The starting design is a 118-residue nanobody that sits against a largely helical surface of a Desulfosarcina protein containing a signal transduction histidine kinase dimerisation/phosphoacceptor domain.

Target: MVPEATKALSEKQVVTHEFVNSLTSVRSLSALLADYPGLDAGDRNRFINIVRDETERLVRLMDRLNVVTETTA

Starting binder: EVQLVESGGGVVQPGRSLRLSCAASGFTISDSYMHWVRQAPGKGLEWIGNINSRGLIIYNPSLKSLVTISRDDSTNTLYLQMNSLRAEDTAIYYCAREEFFEFGSYYWGKGTLVTVSS

Computed backbone of the complex, before any changes:
């Protein structure tokens, strides 16, 4: 029988990894937008939309992290 | 013991294509945020692109028509395909892993030299 604490720690590590991955994407794209002011409109809009999507993902990942930590109590 | 070993560099004629490899050991490349970077003689580092753990690939807009990044999870290897090479693409090419919990920190490979010359 697998302890609930072990299961929750594995899920917390997965959620944390996904969080860092999305945050890194936001940082990278933000730097590109700042460093390349001559981007064509299509590329600029695509990068902005990815930043928006990754930011919304970060919000959902924070909620999952809270749920995971509460289930180990 | 994280290691990154680039290979596939050499002397190529202008207009030709070349595929670089980055063999990773000590970690799983598909769980990582990986980059390709190059440094031309006498110049600073130029970022080429990256691939995140979900497979999202972002290219330097100045290079997007020249390069393709891919990875092979079964061999734990990152690739950089370069097409229509020009003399200005002569550089040392590095792969790098961004540290999981230390933003802005990288593990770098030794680099592989690409010389585009007639």
């Amino acid at each position: 029988m697998v302890p609930e604490a072990t299961k929750a720690l594995s899920e917390k590590q997965v959620v944390t990894h996904e969080f860092v991955n999305s945050l890194t994407s936001v940082r990278s794209l933000s730097a590109l937008l700042a460093d390349y002011p001559g981007l064509d409109a299509g590329d600029r809009n695509r990068f902005i939309n990815i930043v928006r999507d990754e930011t919304e993902r970060l919000v959902r990942l924070m909620d999952r992290l809270n749920v995971v930590t509460e289930t180990t109590a | 013991e994280v290691q990154l070993v680039e290979s596939g560099g050499g002397v190529v004629q202008p207009g030709r294509s070349l595929r670089l490899s980055c063999a990773a050991s000590g970690f799983t490349i598909s769980d990582s945020y990986m980059h390709w970077v190059r440094q031309a003689p006498g110049k600073g580092l130029e970022w080429i692109g990256n691939i995140n753990s979900r497979g999202l690939i972002i290219y330097n807009p100045s290079l997007k028509s020249l390069v393709t990044i891919s990875r092979d999870d079964s061999t734990n290897t990152l690739y950089l395909q370069m097409n229509s090479l020009r003399a200005e693409d002569t550089a040392i090419y590095y792969c790098a892993r961004e540290e999981f919990f230390e933003f802005g920190s990288y593990y770098w490979g030794k680099g592989t030299l690409v010389t585009v010359s007639s």

Every structure and binding effect described here is a computational prediction, not a measurement. Numbering is sequential along each chain and follows no antibody scheme.

CDR2 holds the middle of the site: binder N52 and S53 hydrogen-bond to target S25 and N21, and binder R54 forms a salt bridge with target E54. In CDR1, Y33 lies against target T24 and S25. The CDR3 phenylalanines F100, F101 and F103 cover the target from T16 to R27, while the framework meets target L32, Y36 and D43. Each step modifies the reference, the best design so far, and is compared with it.

## Step 1: E98K, F100D, F101W

With E98K, F100D and F101W, the binder is predicted to underperform the reference. In the reference's CDR3, F100 and F101 rest on target H17 and T16, and E98 grazes target R27. The variant has no reliable pose. A lysine near arginine and the loss of an aromatic ring could both hurt, but their effects cannot be separated.

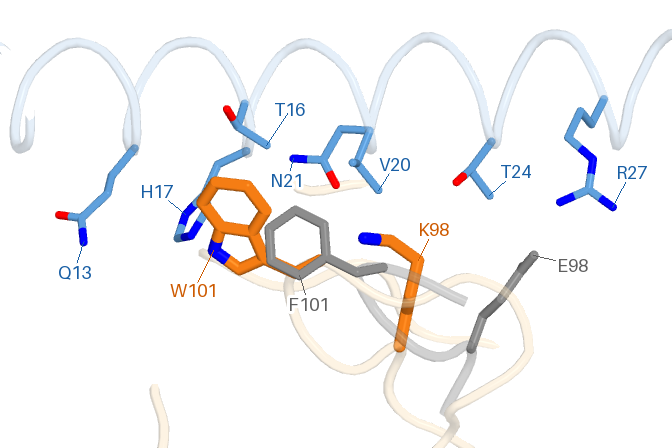
F101W and E98K near target T16, H17 and R27, with old side chains in gray, new ones in orange and target residues in blue. Each close-up shows one of several predicted models, with close polar atoms joined by dashes; some don't hold up in repeat predictions, and the text doesn't count them.

## Step 2: Y33N, I58K, F103E

After Y33N, I58K and F103E, the modelled interface is plausibly less stable. The original side chains, one from each CDR, cover target residues including T24, L29 and L23. The variant cannot be placed with confidence, perhaps because polar and charged groups suit these partly nonpolar patches poorly.

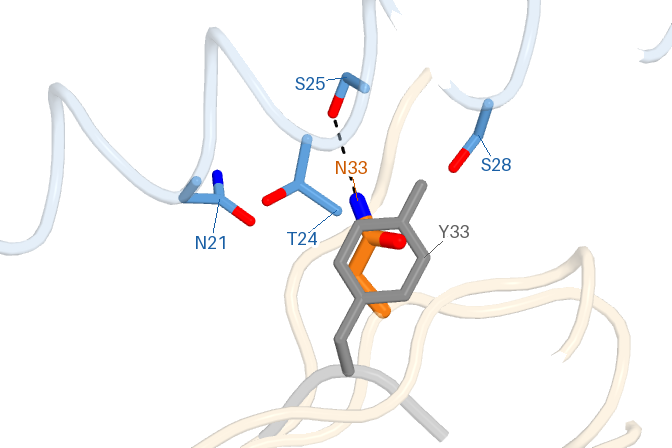
Y33N beside target N21, T24, S25 and S28.

## Step 3: F101Y

Against the reference, the F101Y variant loses on predicted affinity. Binder F101 leans on target T16, and tyrosine adds only a hydroxyl, yet the pose becomes uncertain. The contacts do not explain why.

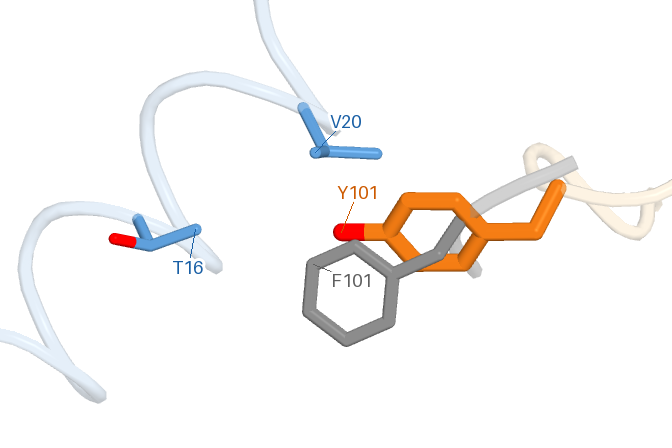
F101Y beside target T16 and V20.

## Step 4: F100P

Carrying F100P, the binder is expected to underperform the reference. Proline removes the ring that lies on target H17 and restricts the CDR3 backbone. Either change might matter in this sequence, but no dependable pose emerges to tell us.

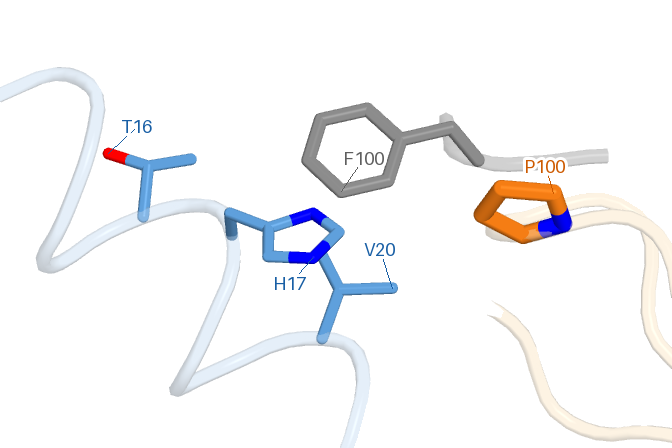
F100P beside target T16, H17 and V20.

## Step 5: R54K, I58V, F100I

The computed interface after R54K, I58V and F100I is plausibly less stable. The replaced residues touch target E54, L29 and H17 respectively, and their successors' contacts are unresolved. Preserving charge and hydrophobicity is apparently not enough, which suggests that shape matters too.

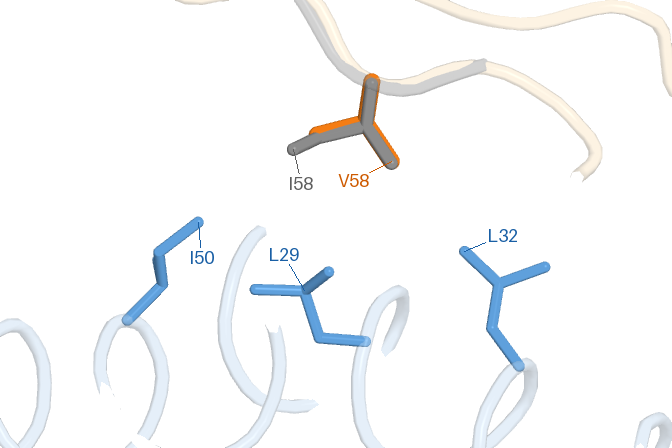
I58V, laid onto the earlier design's pose, near target L29, L32 and I50.

## Step 6: Y33D, N52T, F100N

The variant with Y33D, N52T and F100N loses to the reference on predicted affinity. Binder Y33 and N52 both hydrogen-bond to target S25 beforehand, and F100 covers target H17. Disturbing them together may be why no convincing pose remains. The starting design is still the reference.

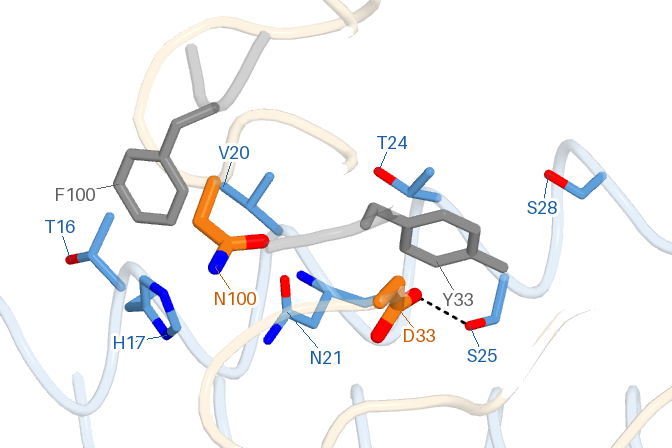
Y33D and F100N near target H17, N21, T24 and S25.

## Step 7: T28S, Y33V, F100P

With T28S, Y33V and F100P, the binder is predicted to outperform the reference, and all three substitutions carry forward. Binder position 28, in CDR1, makes no lasting contact before or after. V33 gives up tyrosine's hydrogen bond to target S25 and packs against target N21 and T24, while P100 still meets target H17. Elsewhere, binder W47 and I58 gain packing on target S28 and S25, and binder E98 gains a hydrogen bond to target T24.

F100P alone is unfavorable in step 4, so its partners matter. The smaller valine may let the surfaces settle closer, though no variant isolates it.

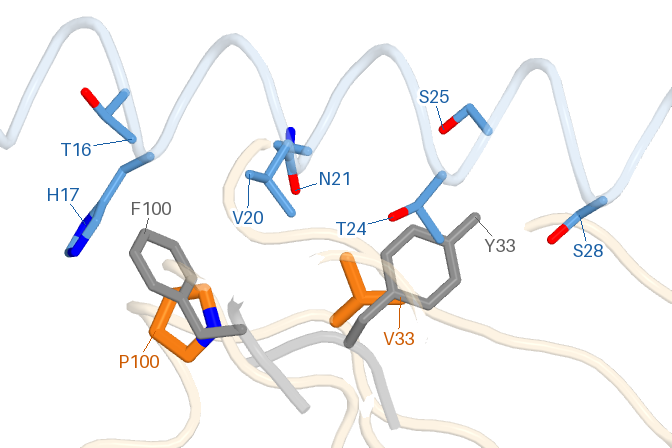
Y33V and F100P near target H17, N21, T24 and S25.

## Step 8: N52Y

After N52Y, the modelled interface is plausibly far less stable. Binder N52 fits against target N21 and hydrogen-bonds to target S25, whereas the tyrosine variant finds no trustworthy pose. This central polar spot probably lacks room for a ring.

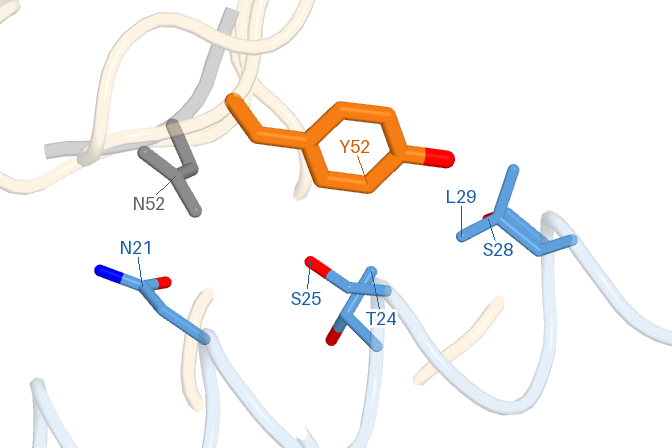
N52Y among target N21, T24, S25 and S28.

## Step 9: F103I

Against the reference, the F103I variant roughly ties on predicted affinity and is not adopted. Isoleucine keeps the contacts with target V20 and L23 but loses those with T24 and R27. Covering the hydrophobic residues may be this position's main contribution.

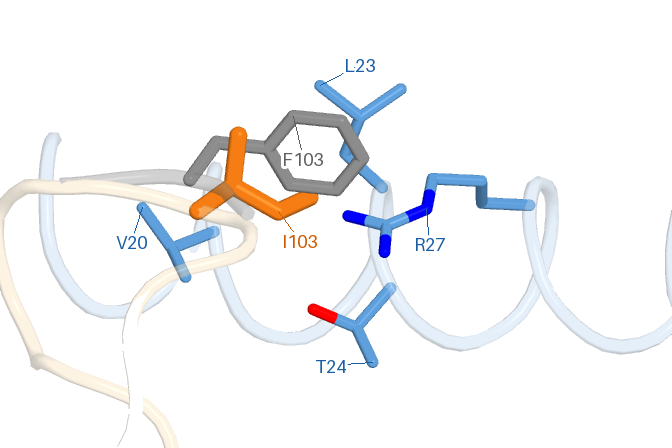
F103I facing target V20, L23, T24 and R27.

## Step 10: I58Y

With I58Y, the binder is expected to underperform the reference by a wide margin. I58, in CDR2, nestles against target S25 and L29, and the variant cannot be reliably placed. Tyrosine is likely too long for a space that suits a compact aliphatic group.

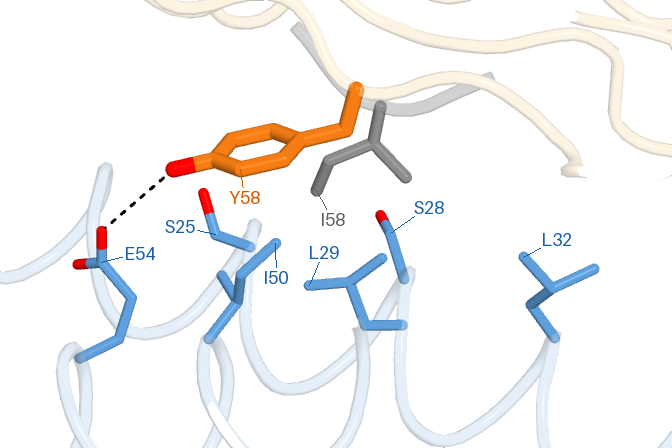
I58Y near target S25, S28, L29 and I50.

## Step 11: Y59W

The computed interface after Y59W is plausibly as stable as before. Y59, in CDR2, only brushes target L32 and F47, whereas tryptophan lies against target R46. The new contact brings no evident benefit, and the reference keeps tyrosine.

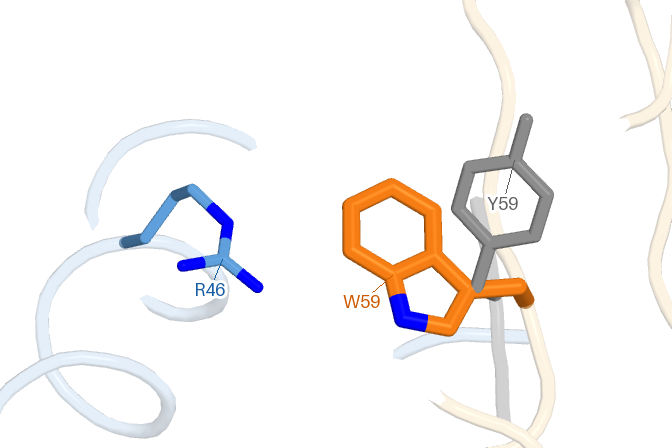
Y59W beside target R46.

## Step 12: F101Y

Against the current reference, the F101Y variant wins on predicted affinity and is carried forward. The ring keeps its packing on target Q13, T16 and H17 and adds a hydrogen bond to H17. In step 3, where the same substitution loses, the original ring packs only against T16. The step 7 substitutions may have positioned it where a hydroxyl is useful.

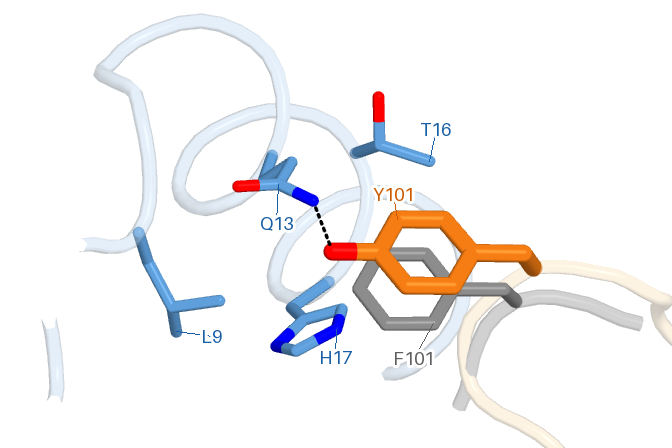
F101Y near target L9, Q13, T16 and H17.

## Step 13: L56I

With L56I, the binder is predicted to underperform the reference. L56, in CDR2, rests on target I50, which isoleucine scarcely reaches, and binder N52 also loses its packing on target N21. Moving the branch toward the backbone seems to loosen the fit.

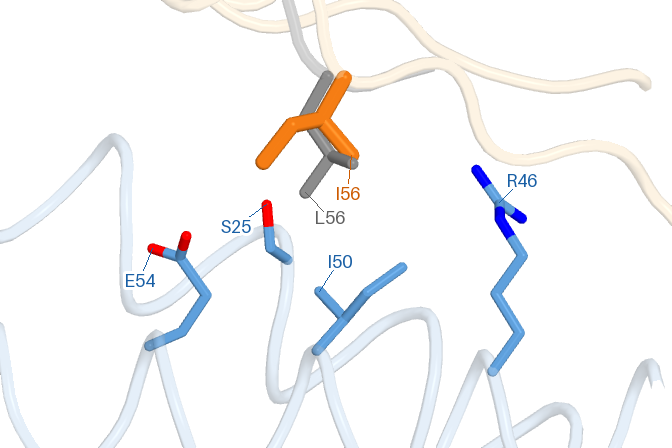
L56I near target S25, R46, I50 and E54.

## Step 14: R54S, Y101P, F103L

After R54S, Y101P and F103L, the modelled interface is plausibly much less stable. The substitutions remove the arginine that pairs with target E54 and the CDR3 rings over target H17 and L23. No firm pose results, and the loss cannot be assigned to any one change.

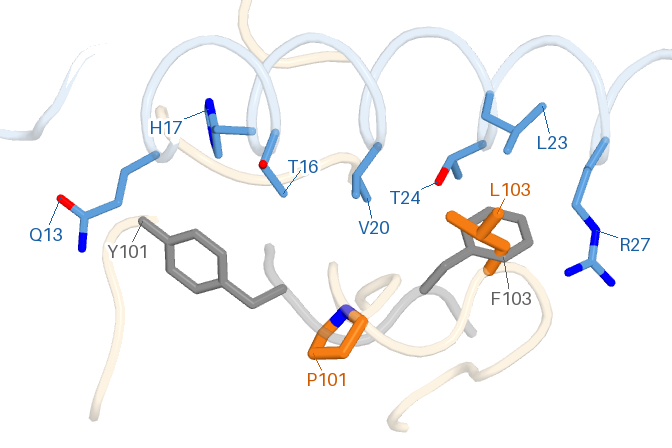
F103L and Y101P near target T16, H17, L23 and R27.

## Step 15: S53T

The S53T variant loses to the reference on predicted affinity. Threonine retains serine's hydrogen bonds to target N21 and adds packing there, but neighboring binder R54 loses its hydrogen bond to target S22. The extra methyl may nudge CDR2, although the contacts do not settle the cause.

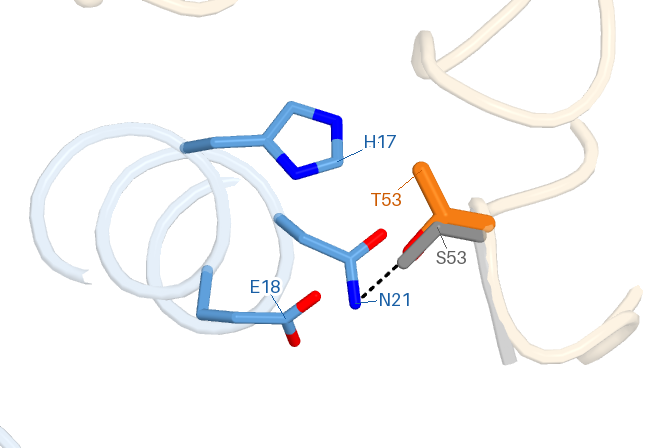
S53T beside target H17, E18 and N21.

## Step 16: E102D

With E102D, the binder is predicted to outperform the reference and replaces it. Neither acid makes steady contact from this CDR3 position. Binder R54 loses its hydrogen bond to target S22, and binder E98 its packing on target T24, so the contacts do not explain the gain. They also caution against blaming step 15 on the S22 bond alone.

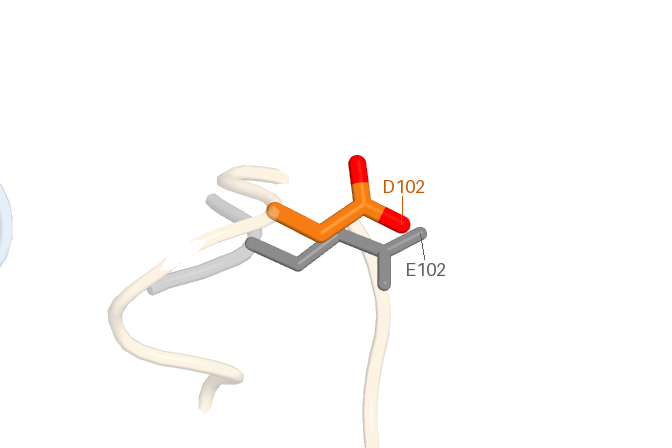
E102D, with no target residue close enough to be drawn.

## Step 17: D31I

The computed interface after D31I is plausibly far more stable, and the substitution is kept. D31, in CDR1, offers a backbone hydrogen bond to target H17. Isoleucine instead packs against that histidine and makes a backbone hydrogen bond to target N21, while binder R54 regains target S22. A nonpolar side chain probably covers the histidine ring without the cost of stripping water from a carboxylate.

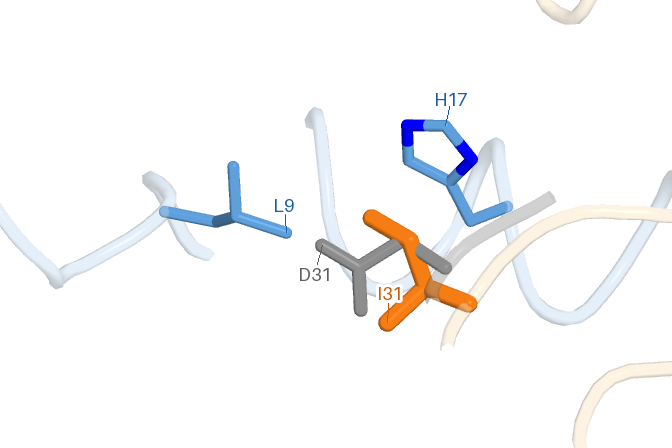
D31I beside target L9 and H17.

## Step 18: I31E, N52S, F103T

Against the reference, the variant with I31E, N52S and F103T loses heavily on predicted affinity. Binder E31 and S52 only skim target H17, N21 and S25, where their predecessors pack and hydrogen-bond. T103 gains hydrogen bonds to target T24 and R27, but binder E98 loses its salt bridge to R27, and target V20 loses packing from binder positions 33, 98 and 103. The new polar contacts apparently cannot repay these combined losses.

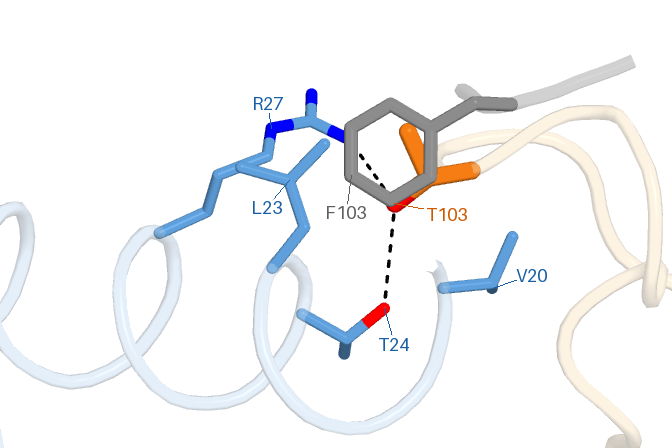
F103T facing target V20, L23, T24 and R27.

## The resulting design

The best design is the reference from step 17, which carries T28S, D31I, Y33V, F100P, F101Y and E102D. It is predicted to bind far better than the start, with a confidently modelled interface.

Final binder: EVQLVESGGGVVQPGRSLRLSCAASGFSISISVMHWVRQAPGKGLEWIGNINSRGLIIYNPSLKSLVTISRDDSTNTLYLQMNSLRAEDTAIYYCAREEPYDFGSYYWGKGTLVTVSS

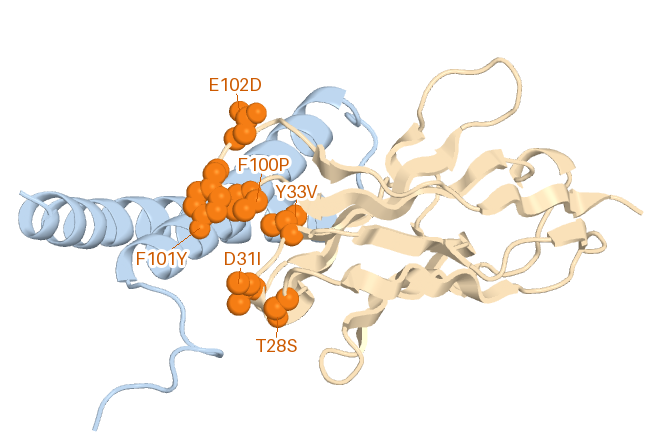
The final complex, with the target in pale blue, the binder in pale orange and side chains that differ from the start as orange spheres.

The predictions favor nonpolar cover along the target helix from H17 to T24. Isoleucine at binder position 31 is the clearest single gain, and V33 with P100 is favored in the combination that includes binder S28. In that setting, position 101 prefers tyrosine, although the final model retains only its packing on target T16. Position 103 accepts phenylalanine or isoleucine, and aspartate is preferred at 102 for reasons the contacts leave open.

In CDR2, the predictions favor keeping the small polar N52 and S53 against target N21 and S25, and the aliphatic L56 and I58 against target I50 and L29. Binder R54 and E98 supply charges complementary to target E54 and R27, though neither is varied alone. Framework W47, N60, P61 and K64, never varied, complete the interface around target L32, Y36 and D43.

The changes to avoid, by these predictions, are tyrosine's bulk at binder positions 52 and 58 and branching near the backbone at 53 and 56. Polar replacements at 33, 100 and 103 also look unpromising, though they appear only alongside other substitutions.